Mutations at the interface of an antibody Fv with LSm5

The starting design was an antibody Fv modelled against the U6 snRNA-associated Sm-like protein LSm5, with its heavy chain lying along a short helix and both chains reaching the neighbouring strands and loop. Binding was never measured, and every structure and outcome here came from computational prediction.

Target sequence: MASQILPLELVDKCVGSKIWVVMKGEKEFSGTLVGFDDYVNMVLEDVTEYDGSGEQVKLKKILLNGNNICMLIPGGFGEEGS

Starting design: VH: QVQLQESGPGLVKPSETLSLTCTVSGGSSDWDYPYVGWIRQPPGKGLEWIGSIYYNGLPHYNPSLKSRVTISVDTSKNQFSLKMNSMTAADTAVYYCARRDGGGGGGGQRGSRHHFAYWGQGTLVTVSS VL: QSALTQPPSVSGAPGQRVAISCTGSSANSGFRSSVHWYQQLPRTAPKLLIYGNSNRPSGVPDRFSGSQSGTSASLVITGLQPEDEADYFCQSFELMDLAYVFGTGTKVTVL

This is the structural model for those sequences.
């Protein structure tokens, strides 16, 4: 199945809140969504990256390419991130 | 149905602070997330975005103005405020508030979110001694 | 800081076709931005004319159309009418700065 195009209204409701982003491949990100464009490219701040190995990387700010997103999960890394 | 009205003084002295309020009325669906921008236009010139704010209080600012601009929201009154410090003659302009189109109540998915569908009539602010 | 570039003016006789270009700064490399268009009649607020490159809001005549190709967008007015004499602005969103950027504006004159 091609990558899912998320409704922009749903993404809009997540601005200012933590989200959990699952990328094609095995990388995942949790961070505060601070903006997005019409192609669901996104800027996240206060980010934790997981790379399938279990290693975590802290990042201040990232830009995610919408073409590489599999899934957006409102609320970030819930109990797993605590 | 969506209406915006700017209010505030039409005259500001140099070095003083401009304070404007935008009152937004009209229905939005529960999947609408209000996002109000402030845009100005010097007489005879083009449009300049000043900044915007989500209803949840998250602002975005024009980088060239950010140091002297504060935008806020009072959710109990549906009022969006602009403060701009250290006004000069170059800040003389018509000031607009404008709102993004909200989601439709039974409509489909929107394809674009970064435009201003509803505008106030604008208010002229003159900076003069 | 950067503005989208538009020609300062274009003109046409009633019934003719005019086109307005909108080109972005080089700072936008790597990411496409949707382009929106506004019509501003004399002494009025801007009115949304085209959004998401090519969509017309309700009430906008079909003689107005928009398109985007590569680094450039275009607004086309066919069947030019006297009431189309106005200023036209393009606008985009720059994701890296979280910033809205307007074009320099184009005055359309109906001859």
């Amino acid at each position: 199945m091609a990558s899912q195009i998320l409704p922009l209204e749903l993404v809009d409701k997540c601005v200012g809140s933590k989200i959990w982003v699952v990328m094609k491949g095995e990388k995942e990100f949790s961070g505060t969504l601070v903006g997005f464009d019409d192609y669901v490219n996104m800027v996240l701040e206060d980010v934790t990256e997981y790379d399938g190995s279990g290693e975590q990387v802290k990042l201040k700010k990232i830009l995610l390419n919408g073409n590489n997103i599999c899934m957006l999960i409102p609320g970030g890394f819930g109990e797993e991130g605590s | 149905q969506v209406q915006l009205q700017e209010s505030g003084p039409g005259l500001v002295k140099p070095s003083e602070t401009l304070s404007l309020t935008c009152t937004v009325s009209g229905g939005s669906s529960d999947w609408d997330y209000p996002y109000v921008g402030w845009i100005r236009q010097p007489p005879g010139k083009g449009l300049e975005w000043i900044g915007s704010i989500y209803y949840n209080g998250l602002p975005h600012y024009n980088p060239s103005l950010k140091s002297r601009v504060t935008i806020s929201v009072d959710t109990s009154k549906n009022q969006f405020s602009l403060k701009m410090n250290s006004m000069t003659a170059a800040d003389t302009a018509v000031y607009y508030c404008a709102r993004r189109d909200g989601g439709g109540g039974g409509g489909g998915q929107r394809g674009s979110r970064h435009h201003f569908a509803y505008w106030g009539q604008g208010t002229l602010v003159t900076v003069s001694s | 800081q950067s503005a989208l570039t538009q020609p300062p003016s274009v003109s046409g006789a009633p019934g003719q076709r005019v086109a307005i270009s909108c080109t972005g700064s080089s700072a936008n490399s790597g990411f496409r931005s949707s382009v929106h268009w506004y019509q501003q009649l004399p002494r009025t607020a801007p009115k949304l004319l085209i959004y998401g490159n090519s969509n017309r809001p309700s009430g906008v005549p079909d003689r107005f159309s928009g398109s985007q190709s590569g680094t450039s967008a275009s607004l086309v007015i066919t069947g030019l009418q006297p009431e189309d004499e106005a200023d036209y602005f393009c606008q985009s969103f720059e994701l890296m700065d979280l910033a809205y950027v307007f074009g320099t504006g184009t005055k359309v004159t109906v001859l």

Residues are numbered sequentially along each chain, and those not marked heavy or light belong to the target. On the helix, Asp12 formed salt bridges with heavy Arg100 and Arg113 and a hydrogen bond with heavy Tyr54. Heavy Asn56, His60 and His114 hydrogen-bonded to the backbone of Val15, Val34 and Phe36, respectively, while heavy Ser112, heavy Arg113 and light Ser34 engaged Asp38 in the loop. Light Leu95 rested against Phe36, Asp37, Asn41, Val43 and Leu63. Each variant was built on, and compared with, the best design so far, termed the incumbent.

Heavy Ser112Tyr + heavy His114Tyr was predicted to weaken binding. Heavy Tyr114 kept the backbone hydrogen bond to Phe36, but heavy Tyr112 only grazed Asp38, to which the serine had been bonded. Light Ser34 also lost its bond to Asp38, and heavy Arg113 left Leu8. Two large rings may have crowded a site suited to smaller polar groups.

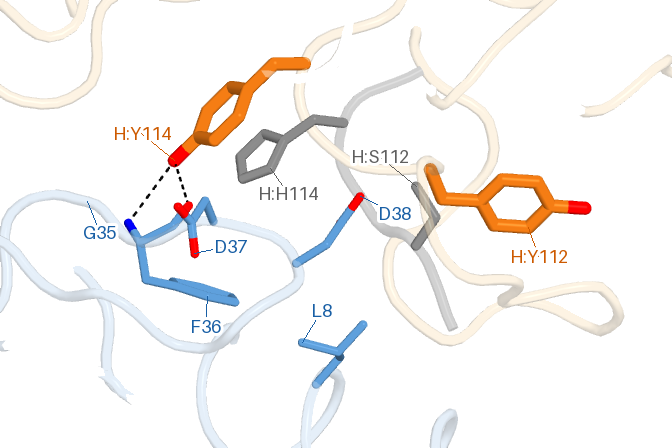
Heavy Ser112Tyr and His114Tyr near Phe36 and Asp38, with old side chains in gray, new ones in orange and target residues in blue. These views use one predicted model apiece and draw its polar contacts as dashes; the text follows the consensus of the predictions, so the two can differ.

Heavy Gly103Asp + light Ser33Glu left predicted binding about the same. Both original residues had been marginal to the interface. Heavy Asp103 found no lasting partner, while light Glu33 lay against Asp37, a pairing of like charges that offered no obvious benefit.

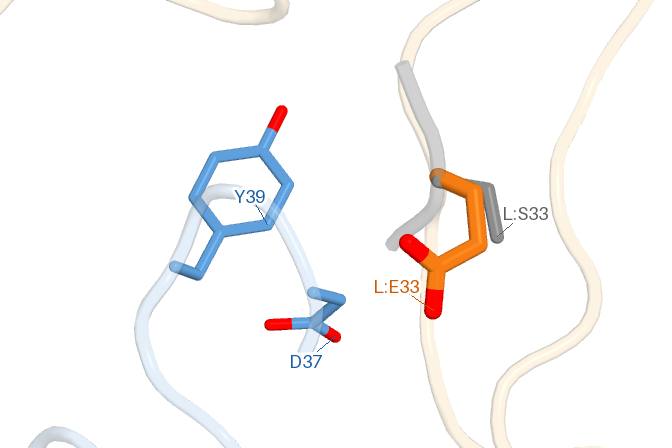
Light Ser33Glu with target Asp37 and Tyr39.

The variant heavy Tyr54Val + light Leu95Phe was expected to be a far weaker binder. It could not be placed reliably on the target, so its contacts were unknown. Valine could not supply the tyrosine's hydrogen bond to Asp12, and a rigid phenyl ring may have fitted poorly where light Leu95 had nestled. Either mutation could have been responsible.

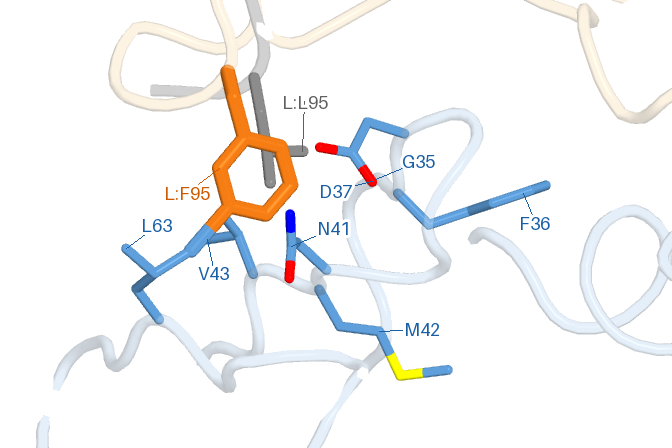
Light Leu95Phe with target Phe36, Asp37, Asn41, Val43 and Leu63.

Heavy Leu58Ile + light Ser34Arg made little difference to the predicted stability of the complex. The heavy side chain shifted from Val15 to Gly16, and light Arg34 leaned on Asp38 in place of the serine's hydrogen bond. Despite their opposite charges, no salt bridge appeared.

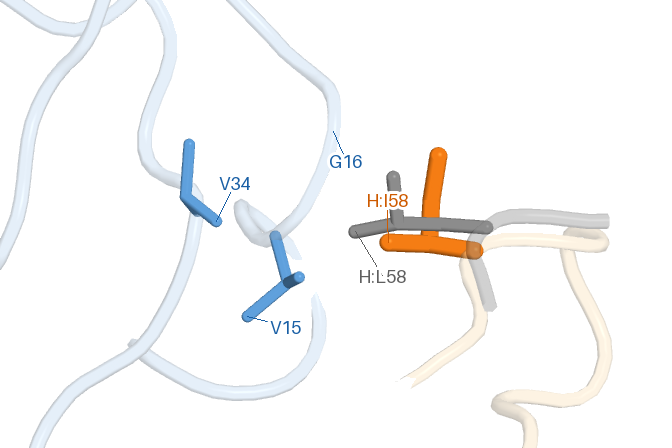
Heavy Leu58Ile with target Val15, Gly16 and Val34.

Heavy Tyr54Leu + heavy Asn56Gly was predicted to destabilize the complex. Heavy Leu54 still covered Val15 but had no hydroxyl for Asp12, and heavy Gly56 lacked the amide that had bonded to the Val15 backbone. Heavy Leu58 also moved from Val15 to Val34. Hydrophobic contact alone seemed an inadequate substitute for the polar pair.

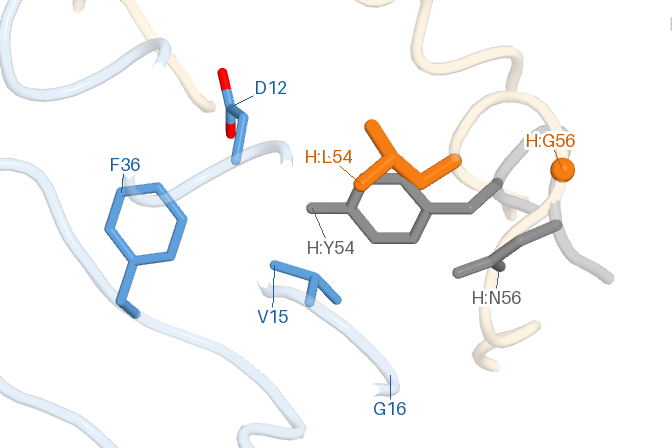
Heavy Tyr54Leu and Asn56Gly with target Asp12, Val15 and Gly16.

With heavy Arg100Ser + light Phe31Met, the expected binding strength scarcely moved. Yet the heavy Arg100 salt bridge and the heavy Tyr54 hydrogen bond to Asp12 both disappeared, as did the contacts of light Phe31 and Met96 with Leu63. New contacts with Gly16, Gly35 and Phe36 may have compensated.

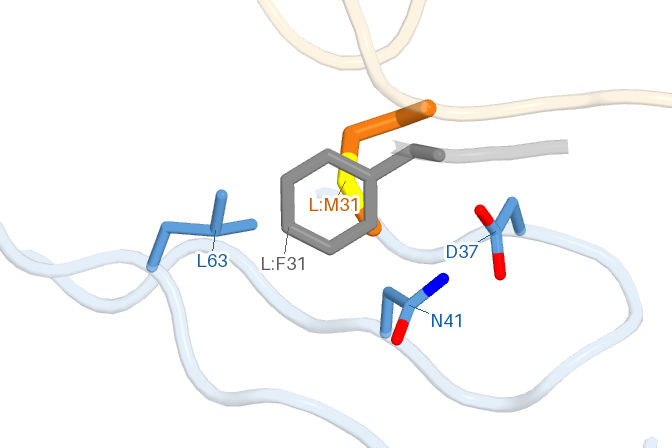
Light Phe31Met with target Asp37, Asn41 and Leu63.

Heavy Arg110His + light Arg32Met was also predicted to leave binding essentially unchanged. Heavy Arg110 had only brushed Leu8, and the histidine made no persistent contact. Light Met32 largely withdrew from Tyr39, against which the arginine had rested. Neither positive charge appeared essential.

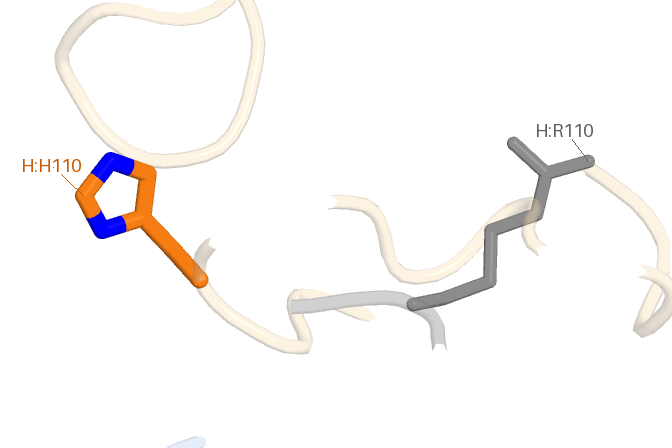
Heavy Arg110His, with the old binder superimposed on the new pose and no target residue near enough to draw.

The variant heavy Gly111Ser + light Leu98Ile was expected to bind about as well as the incumbent. Heavy Ser111, like the glycine, only skimmed Leu8 and Asp38. Light Ile98 sat more loosely over Val34 and Gly35 than the leucine had, while light Phe93 gained contact with Asp37.

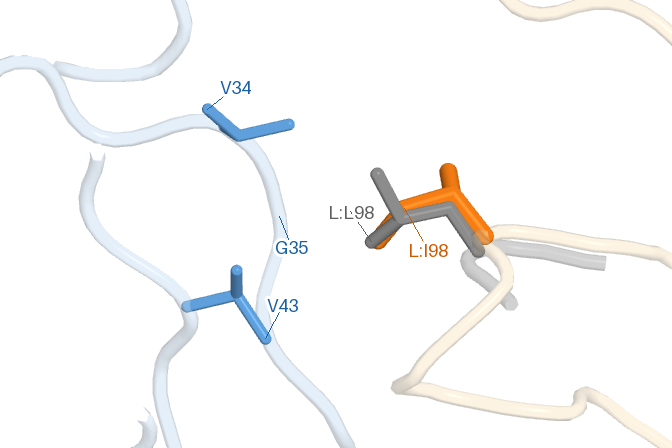
Light Leu98Ile with target Val34, Gly35 and Val43.

Heavy Pro34Arg + heavy His114Met was predicted to strengthen binding, and this variant became the incumbent. The proline had made no lasting contact, whereas heavy Arg34 formed a salt bridge with Asp12 and a hydrogen bond to its backbone, a double engagement suited to the long side chain and its guanidinium group. Heavy Met114 gave up the histidine's bond to Phe36 but lay along Phe36, Asp37 and Asp38, with a backbone hydrogen bond to Asp38. Heavy Trp31 also came against Asp12 and Lys13. This comparison alone could not divide the credit.

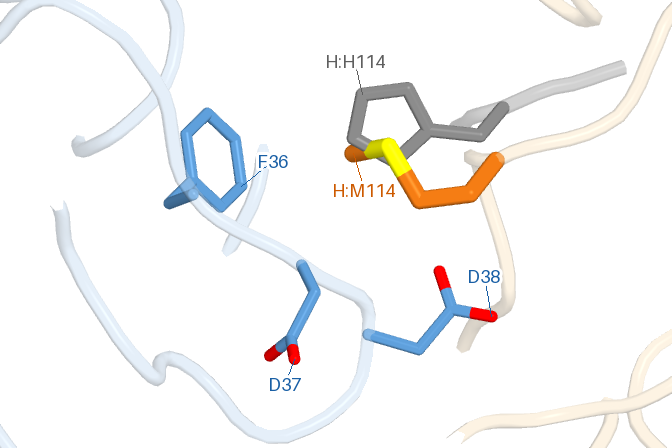
Heavy His114Met with target Phe36, Asp37 and Asp38.

On this background, heavy Arg100Leu + heavy Gly111Ser was predicted to destabilize the complex severely. No dependable binding arrangement emerged. Heavy Ser111 had been tolerated earlier, which cast suspicion on the leucine. However, heavy Arg100Ser had also removed the Asp12 salt bridge without apparent cost, so a hydrophobic group beside this acid, or the altered background, may have mattered more than the missing charge.

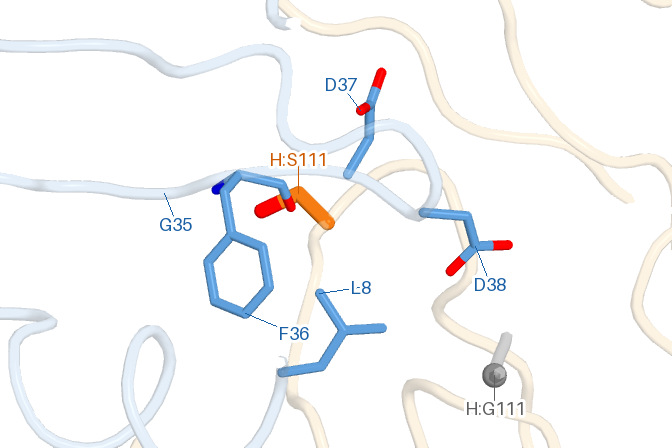
Heavy Gly111Ser near target Leu8 and Asp38, with the variant superimposed on the earlier design's pose.

A far weaker binder was likewise expected from heavy His60Ile + heavy Met114Arg. The model found no convincing placement for this Fv. Isoleucine could not reproduce the histidine's hydrogen bond to the Val34 backbone, and arginine brought a bulky charged group to where methionine had lain against Phe36. Both were plausible causes, and neither was tested alone.

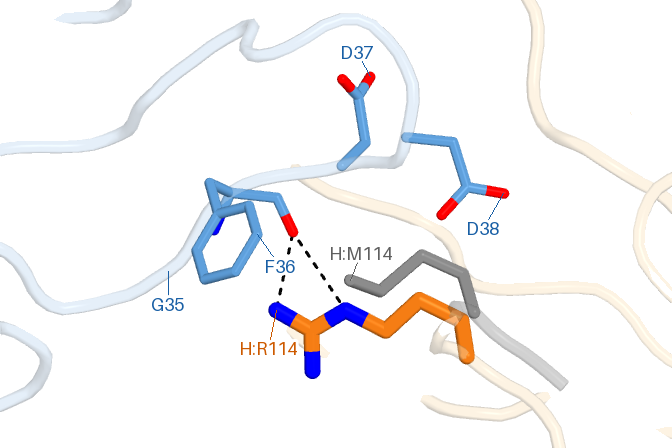
Heavy Met114Arg with target Phe36, Asp37 and Asp38.

Heavy Arg113Tyr + light Ser34Thr was predicted to stabilize the complex and was carried forward as the incumbent. Heavy Arg113 had by then been resting on Leu8, whereas the tyrosine spread across Leu8, Glu9 and Asp12 and kept the backbone hydrogen bond to Asp38. Light Thr34 touched Asp38 without the serine's hydrogen bonds to Asp38 and Tyr39, and light Arg32 loosened from Tyr39. Broader coverage of the helix by the flat ring was the likelier source of the gain, although the mutations were not separated.

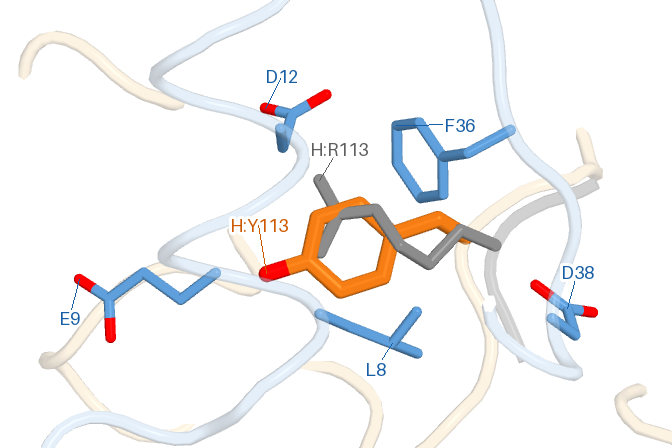
Heavy Arg113Tyr with target Leu8, Glu9, Asp12 and Asp38.

No appreciable change in predicted binding followed heavy Arg110Gly + light Met96Leu. The heavy residue stayed clear of the target in both forms, and light Leu96 met Leu63 as the methionine had, consistent with either hydrophobic side chain serving there. Light Thr34 gained a hydrogen bond to Asp38.

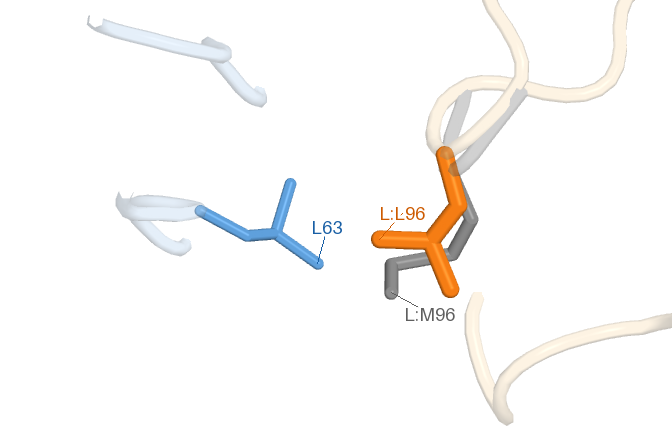
Light Met96Leu with target Leu63.

The variant heavy Arg34Lys + heavy Tyr113Trp was expected to be a weaker binder. Heavy Trp113 reproduced the tyrosine's contacts, but heavy Lys34 kept neither the salt bridge nor the backbone hydrogen bond to Asp12, and heavy Trp31 also lost touch with that residue. This pointed to the lysine, whose charge apparently could not replace the reach and multiple hydrogen-bond donors of arginine.

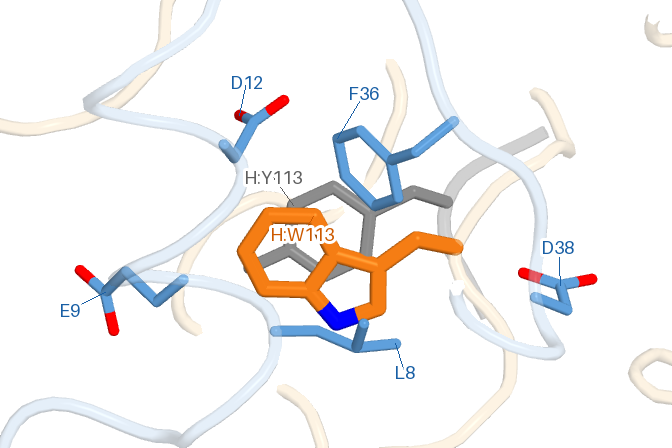
Heavy Tyr113Trp with target Leu8, Glu9, Asp12 and Asp38.

Heavy Met114His + light Arg32Val was predicted to be roughly neutral for binding. The restored histidine exchanged the methionine's broad contact for its original bond to the Phe36 backbone, and light Val32 remained as peripheral to Tyr39 as the arginine. That the reversion was tolerated suggested that heavy Arg34 had supplied much of the earlier gain it shared with heavy Met114.

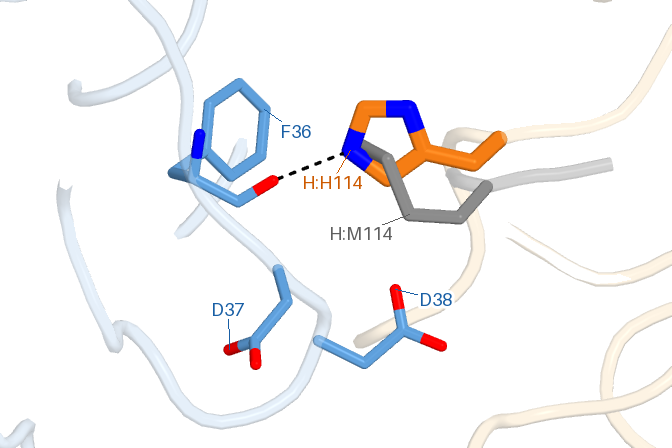
Heavy Met114His with target Phe36, Asp37 and Asp38.

The predicted stability of the complex was similarly unmoved by heavy Gly111Thr + light Leu98Ala. Heavy Thr111 stayed at the fringe of Leu8 and Asp38, while light Ala98 was too short to keep the leucine's contacts with Val34, Gly35 and Val43. Either these mattered little, or gains elsewhere offset them, including a salt bridge from heavy Arg110 to Glu9.

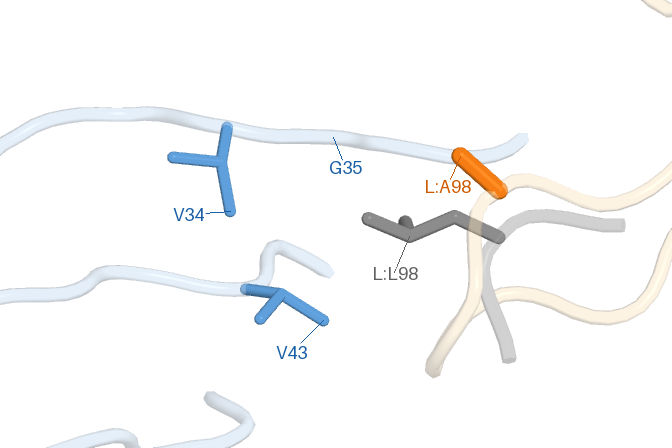
Light Leu98Ala with target Val34, Gly35 and Val43.

Heavy Arg34Gln + light Thr34Ile was predicted to weaken binding. The shorter, neutral glutamine lost both of the arginine's bonds to Asp12. Light Ile34 retained contact with Asp38 and added Tyr39, although it had no hydroxyl to offer the acid. As with lysine, the loss of heavy Arg34 was the more likely explanation.

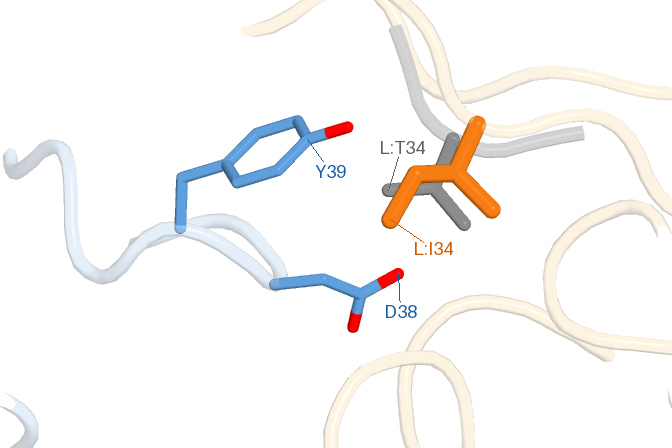
Light Thr34Ile with target Asp38 and Tyr39.

The best design overall therefore carried heavy Pro34Arg + heavy Arg113Tyr + heavy His114Met + light Ser34Thr. It was expected to be a stronger binder than the starting Fv, although its interface was modelled with only moderate confidence.

Final design: VH: QVQLQESGPGLVKPSETLSLTCTVSGGSSDWDYRYVGWIRQPPGKGLEWIGSIYYNGLPHYNPSLKSRVTISVDTSKNQFSLKMNSMTAADTAVYYCARRDGGGGGGGQRGSYMHFAYWGQGTLVTVSS VL: QSALTQPPSVSGAPGQRVAISCTGSSANSGFRSTVHWYQQLPRTAPKLLIYGNSNRPSGVPDRFSGSQSGTSASLVITGLQPEDEADYFCQSFELMDLAYVFGTGTKVTVL

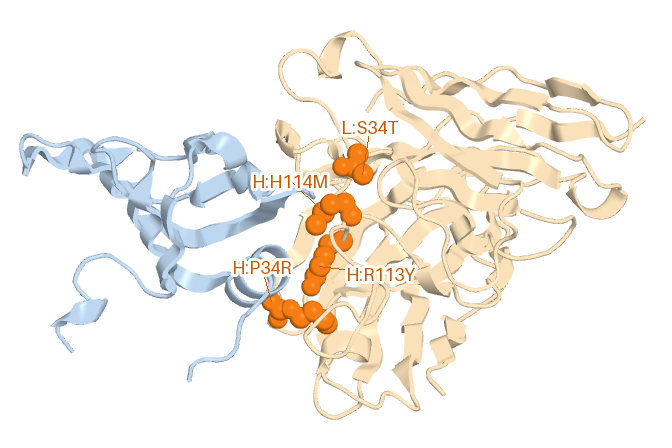
The whole final complex, with the target in pale blue, the binder in pale orange and side chains that differ from the start as orange spheres.

Taken together, the predictions favored a binder that gripped the helix around Asp12. The clearest preference was for arginine at heavy 34, engaging both the side chain and the backbone of that residue, with an aromatic ring at heavy 113 covering Leu8, Glu9 and Asp12. They also favored retaining the hydrogen-bonding side chains of heavy Tyr54, Asn56, His60 and Ser112, facing Asp12, Val15, Val34 and Asp38, and the leucine at light 95 over the strands. Heavy 114 accommodated methionine or histidine beside Phe36, while heavy 110 and 111 and light 32 and 98 were comparatively permissive.

The predictions argued against lysine or glutamine at heavy 34, purely aliphatic side chains at heavy 54, 60 and 100, tyrosines at heavy 112 and 114 together, arginine at heavy 114 and phenylalanine at light 95. Because mutations were always made in pairs, each of these preferences remained an inference.